The starting design is a 73-residue minibinder that lays two helices against a bacterial HIT domain-containing protein.

Target sequence: MFTLHSRLEQDTIPVADLGVSRLCMMNDARYPWFILIPRVGGITELYELEQEVLVQVMKESCALAEAMMQAFHGQKMNVAALGNIVPQLHIHHVVRAEGDAAWPAPVWGVGQTEPMGTAQARARIQVLLPELITRLPDLAVA

Starting binder sequence: NKGLSLEEQIEEIDEEALEEAEILYEAFSKAFKKNGKKGSNSKIDEKLQKLYDKFMAEIFEDYQEQLKELLNQ

The two are predicted to dock like this:
């Protein structure tokens, strides 16, 4: 049974369910930052996924990354699965550009999170979704 | 009140709603144009239209709620 870890639920804003992954947005105004969480119970590492599920997760990750780069006009995509604090498998996607708050460092451990207001968060999701729908038309918006 | 008059606070609420609506329109217009040029997938068009209408309604609802809260202070 799949259940989203409570810290992920607290720190993110729901966006959509894709074929096999849940998509959430980090509540941090500093970066366009979205997280894929494969909807598989008890999984902490990518290698624990059955091969067909892993392939689908990677297809969803690539579609998300491309949609984010188009929507947010980035220079580089950072993709990472860390999990030292929240062990549930979740894959970060962060659009990066020169002059962003942590450039050229990874975003983890740098500066302070800047929570978004409702309108700002919604607008960011609204900019992403049209790009994502054209790539993954079967997604179910949250 | 952040040092703003009531009229200035109303103007801020109006401008935020308009800006959000413009962002929504631009993002969805790009997707409609791309889909139309590639031989138009009606499933994608229908999904885009339904979602656009939903988000526009939400912007308007939030706008009305913000004004109601401000004017009831």
């Amino acid at each position: 049974m799949f259940t989203l870890h409570s810290r992920l639920e607290q720190d993110t804003i729901p966006v959509a369910d894709l074929g096999v992954s849940r998509l959430c947005m980090m509540n941090d105004a500093r970066y366009p930052w979205f997280i894929l969480i494969p909807r598989v119970g008890g999984i902490t590492e990518l290698y624990e996924l059955e091969q067909e599920v892993l392939v689908q997760v990677m297809k969803e990750s690539c579609a998300l990354a491309e949609a984010m780069m188009q929507a947010f006009h980035g220079q580089k995509m950072n993709v990472a699965a860390l999990g030292n604090i929240v062990p549930q498998l979740h894959i970060h996607h962060v659009v990066r550009a020169e002059g962003d708050a942590a450039w050229p460092a990874p975003v983890w451990g740098v500066g302070q999170t800047e929570p978004m207001g409702t309108a700002q968060a919604r607008a960011r999701i609204q900019v992403l979704l049209p790009e994502l729908i054209t790539r993954l038309p079967d997604l179910a918006v949250a | 009140n952040k040092g703003l008059s009531l009229e200035e606070q109303i103007e801020e609420i109006d401008e935020e709603a308009l800006e959000e609506a413009e962002i929504l329109y631009e993002a969805f217009s790009k997707a409609f144009k791309k889909n139309g040029k590639k031989g138009s997938n009606s499933k994608i068009d229908e999904k885009l239209q339904k979602l656009y209408d939903k988000f526009m309604a939400e912007i308007f609802e939030d706008y009305q709620e913000q004004l109601k809260e401000l004017l009831n202070q």

The structures and binding effects described here all come from computation, not experiment.

The site is mainly a target helix spanning R122 to R135 and the loop that follows. From binder helix 1, L24 meets target Q126, A27 meets V127, and F28 and A31 rest on P130. From helix 2, I44, K47, L48, L51 and F55 cover a strip from target Q126 to V141. Salt bridges join binder E20 and D62 to target R122, binder K34 to E131, and binder K43 to D138.

Each mutant is compared with the parent, the best design so far. Substitutions are always in the binder, and residues numbered 70 or higher below belong to the target.

## Mutant 1: K47E, I59D

The K47E/I59D mutant has been scored against the parent, and its predicted binding is far worse. In the parent, K47 lies against target I133 and L139 and hydrogen-bonds to the backbone of P137 and L139, while I59 only grazes R122 and Q126. The mutant cannot be placed reliably. Glutamate cannot donate those hydrogen bonds and may be repelled by target D138, though I59D could also contribute.

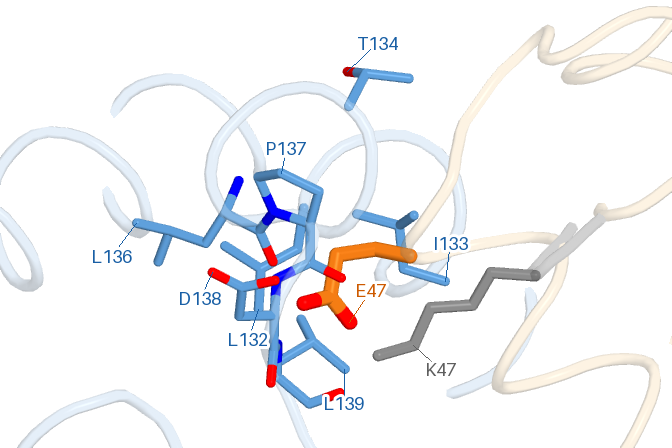
K47E near target I133, P137, D138 and L139, with the mutant laid onto the parent's pose; in close-ups, old side chains are gray, new ones orange and target residues blue. Dashes in these pictures mark polar contacts in a single prediction; the discussion ignores those that don't recur across predictions.

## Mutant 2: E20F, L24V, F28Y

The E20F/L24V/F28Y mutant is predicted to bind the target better. Position 20 trades its salt bridge with R122 for contact with A119, Q120 and A123. V24 reaches A123 as well as Q126, and Y28 keeps P130 while adding a hydrogen bond to Q126. Covering the small target alanines plausibly outweighs the losses, which include the salt bridge from binder K43 to D138. This mutant becomes the parent.

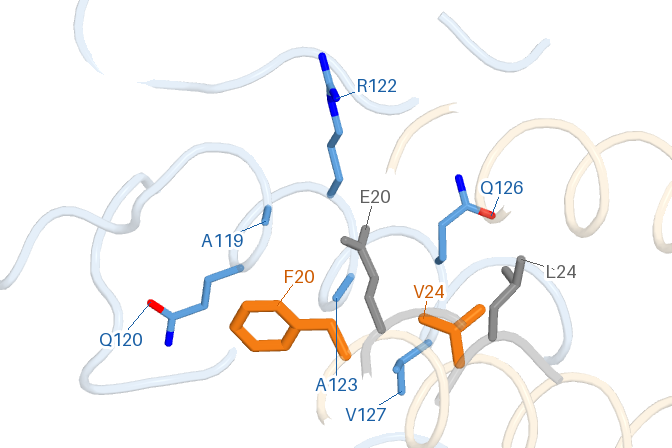
E20F and L24V beside target A119, Q120, R122, A123 and Q126.

## Mutant 3: K47I, L51M, E58H

Applied to the parent, K47I, L51M and E58H strongly disfavor binding in the model. M51 adds L129 and I133 to its contact with V141, and H58 settles against R122. I47 keeps I133 but loses both hydrogen bonds to the target loop, which the extra packing apparently cannot replace.

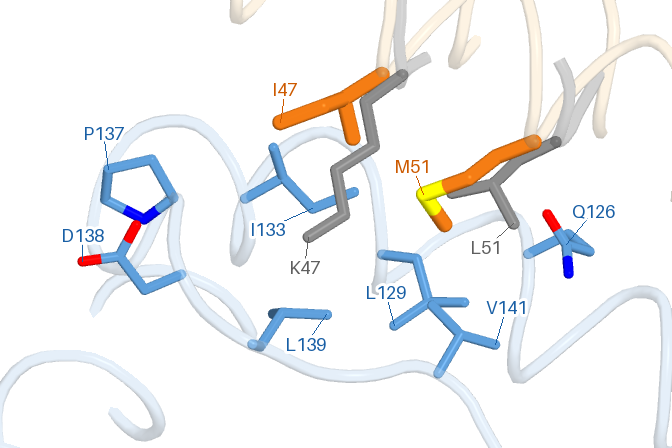
L51M and K47I near target L129, I133, P137, L139 and V141.

## Mutant 4: A27V, Y28Q, K47R

With A27V, Y28Q and K47R, the predicted interaction is severely undermined. No dependable binding position emerges. Valine adds bulk where A27 meets V127, glutamine removes the ring lying on Q126 and P130, and arginine keeps the charge of K47 but changes its shape. Any of these could be responsible.

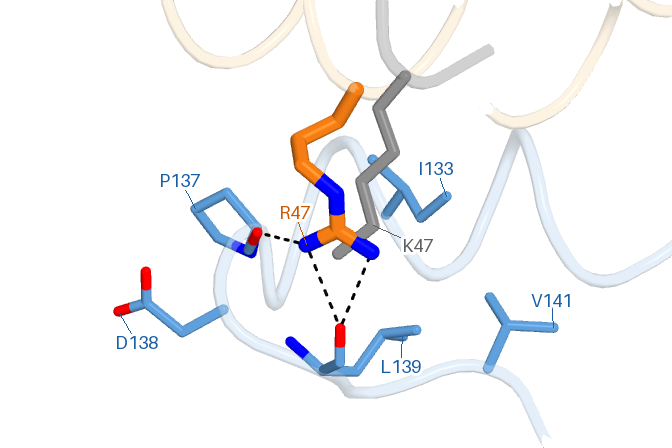
K47R beside target I133, P137, D138 and L139.

## Mutant 5: V24I, A31K, L51V

The predicted effect of V24I, A31K and L51V on binding is negative. I24 loses A123, while V51 adds I133. K31 forms a salt bridge with E131 but approaches the positive R135, and binder K30 and K34 lose their own bridges to E131. The new lysine seems to displace existing pairings.

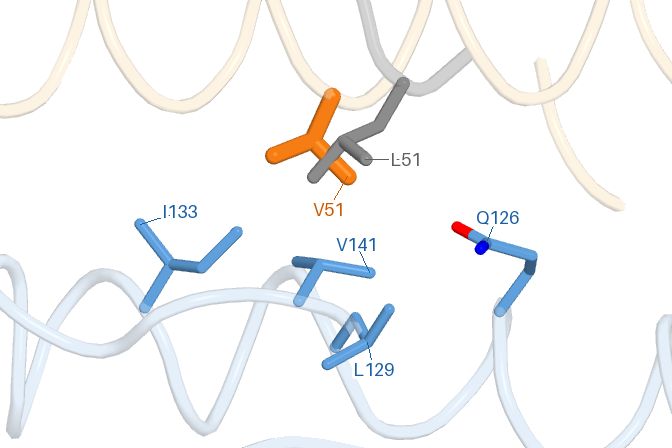
L51V among target L129, I133 and V141.

## Mutant 6: I23V, F55L, E58L

Set against the parent, the I23V/F55L/E58L mutant is judged far worse in predicted binding. F55 touches R122, A123 and Q126, whereas L55 keeps only Q126. L58 makes no lasting contact, and although V23 gains A123, binder V24 loses it. Thinner coverage of this end of the target helix may contribute.

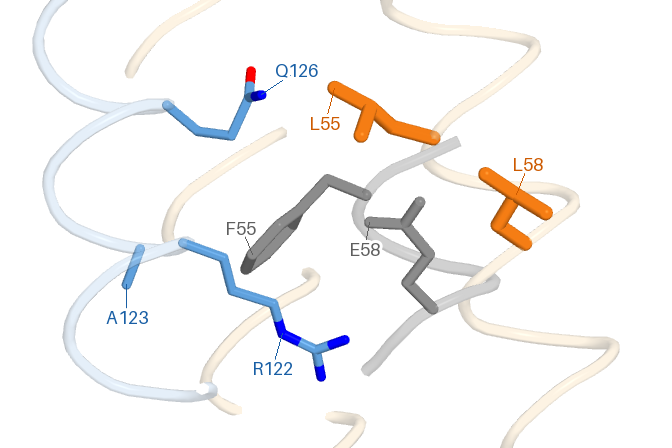
F55L and E58L near target R122, A123 and Q126.

## Mutant 7: F20L, L48Y, F55M

The F20L/L48Y/F55M mutant is expected to bind far worse. L20 retains only A123 and M55 only Q126. Y48 keeps P130 and I133 and adds hydrogen bonds to T134 and the P130 backbone, yet binder V24, A27 and Y28 each lose a contact. New hydrogen bonds may be worth little if the surrounding fit loosens.

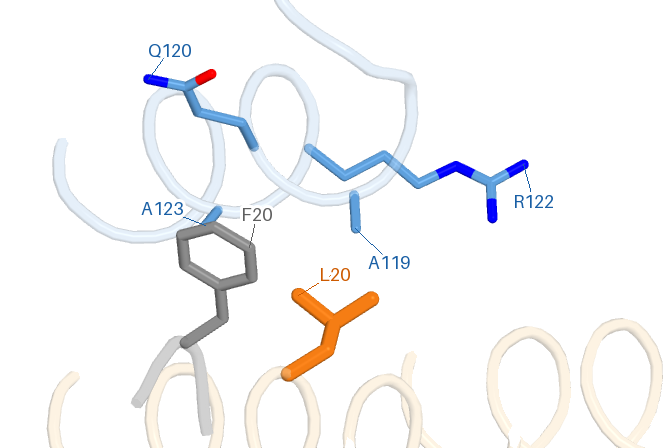
F20L beside target A119, Q120, R122 and A123.

## Mutant 8: K34E, N35Y, E58A

Together, K34E, N35Y and E58A disfavor binding in the prediction. Positions 35 and 58 only brush the target before and after. The likeliest cause is at position 34, where a salt bridge with target E131 gives way to two neighboring negative charges.

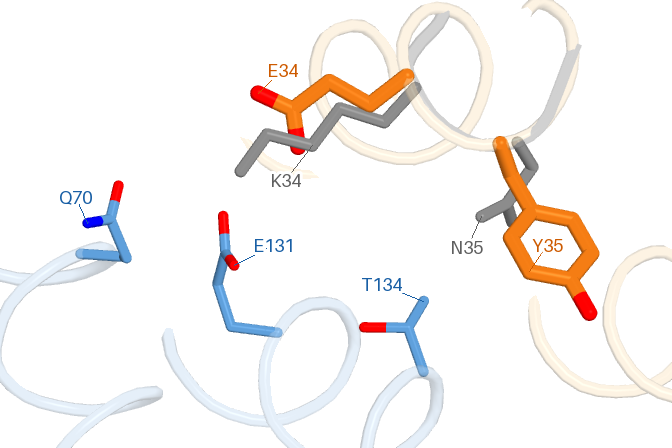
K34E and N35Y near target Q70, E131 and T134.

## Mutant 9: D14T, K34R, I44V

With D14T, K34R and I44V, the modelled interaction is reinforced. R34 keeps the E131 salt bridge and also lies against Q70, and V44 touches T134 as well as P137. Position 14 stays off the interface. Binder F20 shifts from A119 and Q120 to R122 and Q126, and A27 gains P130. Arginine's reach and a snugger valine may both help. All three substitutions are carried forward.

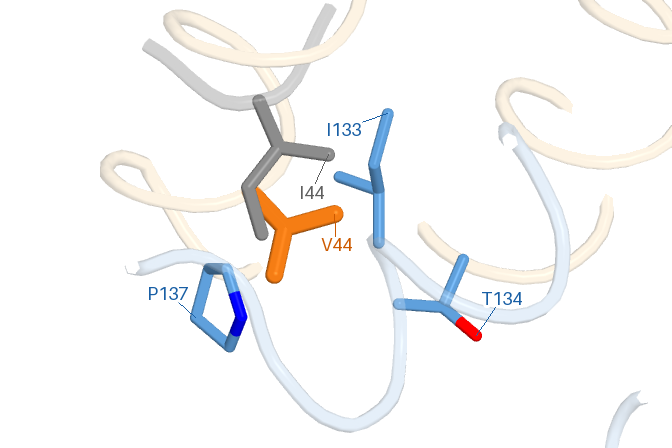
I44V beside target I133, T134 and P137.

## Mutant 10: L51E, F55I

The computed effect of L51E and F55I on binding is positive. E51 touches I133 and V141 just as leucine does, presumably through the carbon portion of its side chain. I55 keeps Q126 and gives up L129. These contacts do not explain the gain, but position 55 evidently need not be aromatic. This mutant is the new parent.

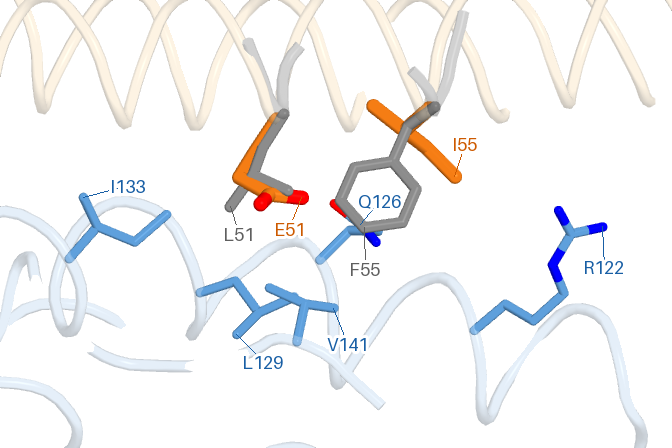
F55I and L51E near target Q126, L129, I133 and V141.

## Mutant 11: F20L, V24A, L48K

Compared with the parent, the F20L/V24A/L48K mutant has far worse predicted binding. Its placement on the target is uncertain. Two side chains that cover Q126 shrink, and a charge replaces the leucine against nonpolar P130 and I133, so the center of the interface probably suffers in several ways.

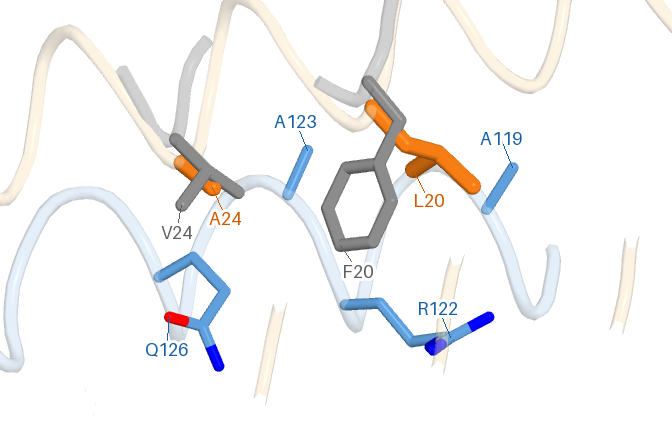
F20L and V24A near target R122, A123 and Q126, with the mutant laid onto the parent's pose.

## Mutant 12: R34H, K43M

The R34H/K43M mutant is predicted to bind about as well as the parent. H34 replaces the E131 salt bridge with a hydrogen bond and loses Q70, but also removes a positive charge near R135. M43 keeps P137 without the bridge to D138. Neither salt bridge appears essential. The parent is retained.

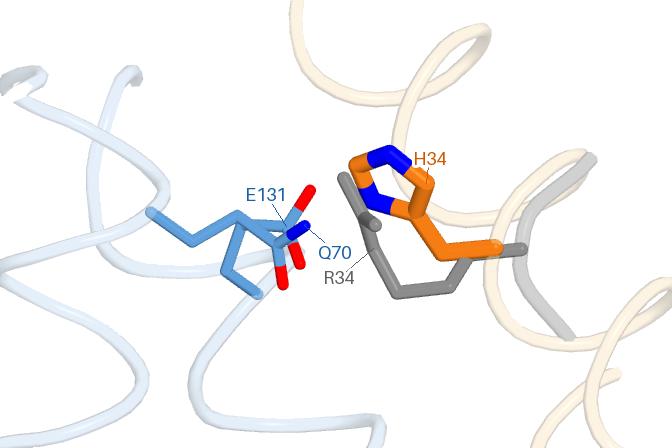
R34H beside target Q70 and E131.

## Mutant 13: A27N, Y28I, L48I

Applied to the parent, A27N, Y28I and L48I are expected to disfavor binding heavily. The model finds no convincing arrangement for the complex. All three parent residues touch target P130, and a polar asparagine with two isoleucines, branched close to the backbone, may fit poorly around its ring.

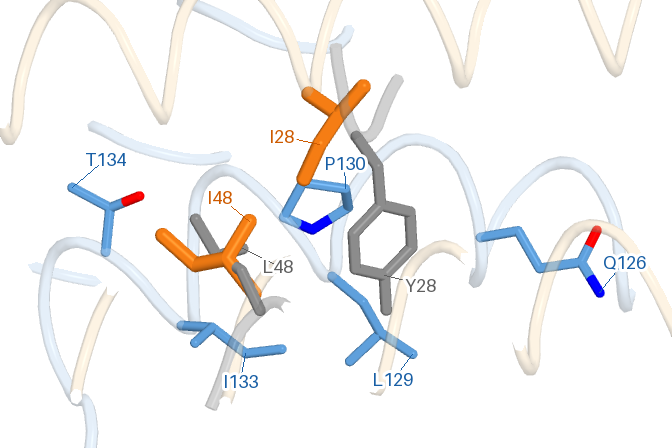
L48I and Y28I around target Q126, P130 and I133.

## Mutant 14: A27V, R34Q, L48R

Owing to A27V, R34Q and L48R, the computed interaction is badly undermined. The binder has no reliable position on the target. Glutamine cannot form the E131 salt bridge, but mutant 12 tolerates that loss, so crowding at position 27 or charge against P130 and I133 at position 48 is more suspect.

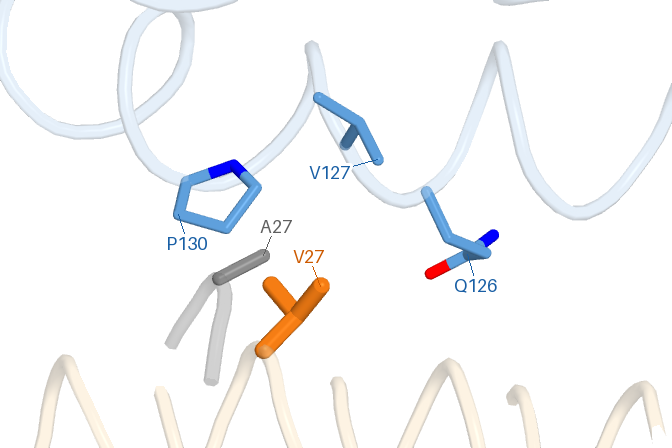
A27V beside target Q126, V127 and P130.

## Mutant 15: Y28F, V44K, K47W

The predicted effect of Y28F, V44K and K47W is strongly negative. How this mutant would sit is unresolved. Phenylalanine occupies position 28 in the starting design, so suspicion falls on the other two: lysine replaces a compact contact with T134 and P137, and tryptophan removes the amine suited to bonding with the L139 backbone.

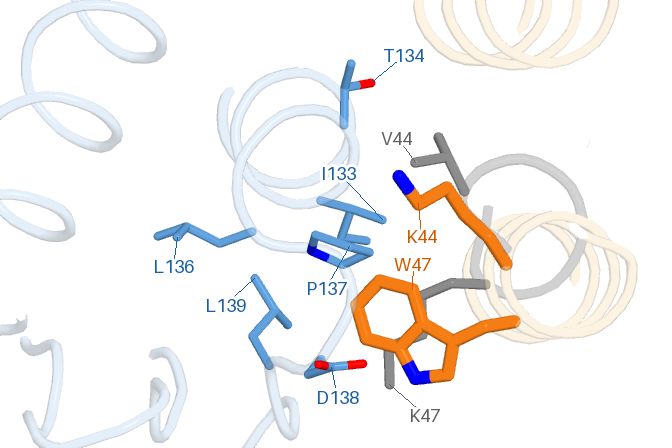
K47W and V44K near target I133, T134, P137 and L139.

## Mutant 16: I23L, V24A, R34H

The I23L/V24A/R34H mutant has been weighed against the parent, and its modelled binding is far worse. L23 adds V127 to A123, but A24 scarcely reaches Q126. Binder F20 loses A123 and Q126, and A27 loses P130. H34 now touches T134 instead of Q70 and E131. Since mutant 12 tolerates R34H, the changes at 23 and 24 more likely unsettle helix 1.

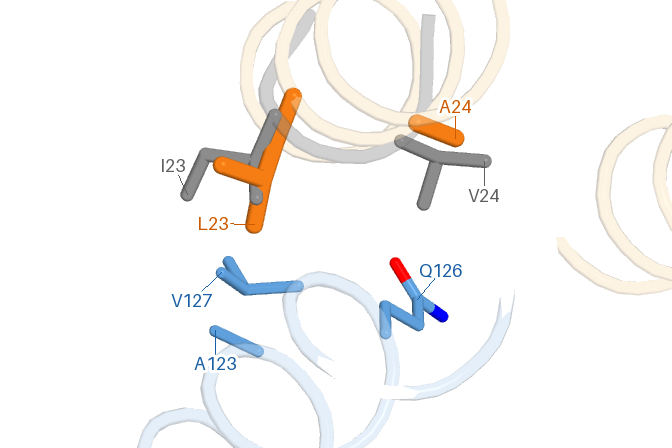
I23L and V24A beside target A123, Q126 and V127.

## Mutant 17: A31P, R34P, E51S

The A31P/R34P/E51S mutant is predicted to bind far worse. P31 still meets target P130, but P34 loses Q70 and E131, and the short S51 loses V141 and hardly reaches I133. Proline lacks the backbone hydrogen that helices rely on, so two of them probably also distort helix 1.

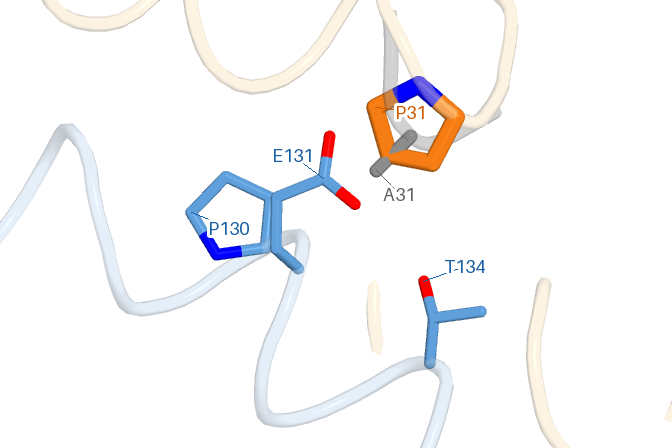
A31P near target P130, E131 and T134.

## Mutant 18: F20W, I23V

In the parent background, F20W and I23V are computed to disfavor binding. W20 keeps R122 and hydrogen-bonds to Q126, but both substituted positions lose A123. The salt bridge from binder D62 to R122 also disappears. Uncovering A123 may cost more than the hydrogen bond returns.

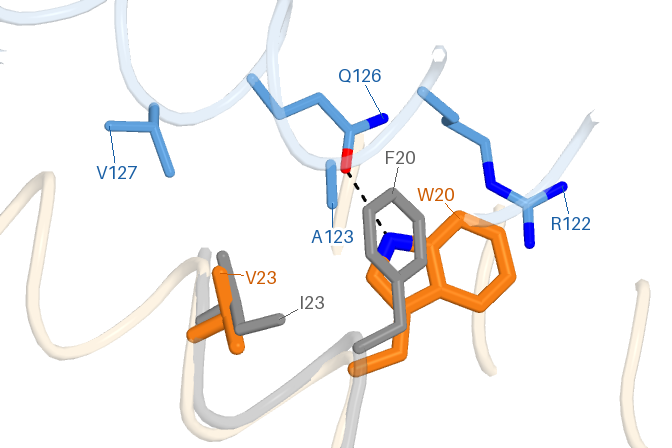
F20W and I23V near target R122, A123, Q126 and V127.

## Mutant 19: F20H, R34K, V44K

With F20H, R34K and V44K, the predicted interaction is greatly weakened. H20 keeps A123 and hydrogen-bonds to Q126 but loses R122. K34 keeps the E131 bridge and hydrogen-bonds to Q70, and K44 adds a bond to the T134 backbone. Meanwhile, binder I23, V24 and A27 lose A123, Q126 and P130, respectively. Again, polar gains seem unable to offset lost packing.

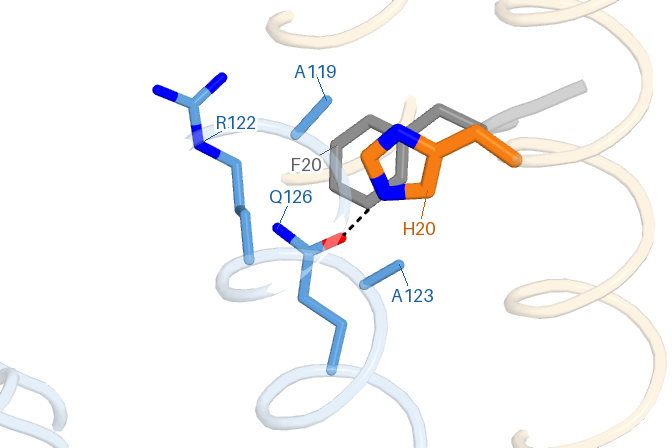
F20H beside target R122, A123 and Q126.

## What the target wants

The best design overall is mutant 10, which carries D14T, E20F, L24V, F28Y, K34R, I44V, L51E and F55I. Its interface is modelled with confidence, and its predicted binding is far better than that of the starting design.

Final binder sequence: NKGLSLEEQIEEITEEALEFAEIVYEAYSKAFKRNGKKGSNSKVDEKLQKEYDKIMAEIFEDYQEQLKELLNQ

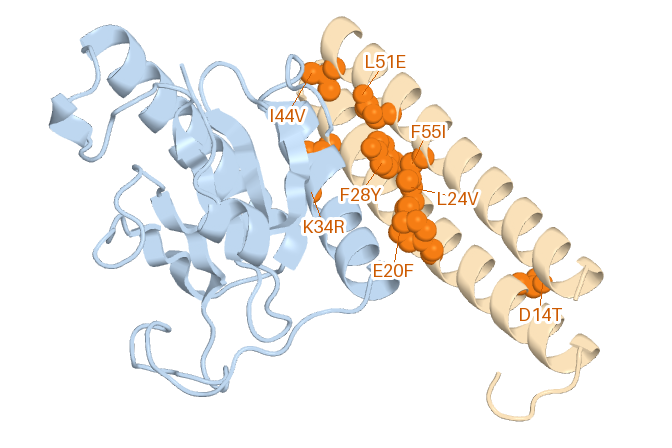
The final complex, with the target pale blue, the binder pale orange and side chains that differ from the start as orange spheres.

Because substitutions come in groups, preferences at individual positions are inferences. The predictions favor close, largely nonpolar coverage of the target helix. Binder F20, I23, V24 and I55 cover the region around target R122, A123 and Q126. Target P130 is enclosed by small alanines at binder positions 27 and 31, an aromatic ring at 28 and leucine at 48.

Toward the target loop, the predictions favor a compact hydrophobic residue at 44 and lysine at 47, which combines packing with backbone hydrogen bonding. Every mutant that replaces K47, even with arginine, is predicted to bind far worse. Position 51 accepts leucine or glutamate, both long enough to span I133 and V141. At the edge, arginine or another hydrogen-bond donor at 34 suits target E131, and binder D62 pairs with R122, while the bridge from K43 to D138 appears dispensable.

The predictions argue against acids at 34 or 47, positive charges at 44 or 48, larger residues at 27, alanine at 24 and proline within helix 1. They also disfavor adding hydrogen bonds at the expense of packing along the target helix.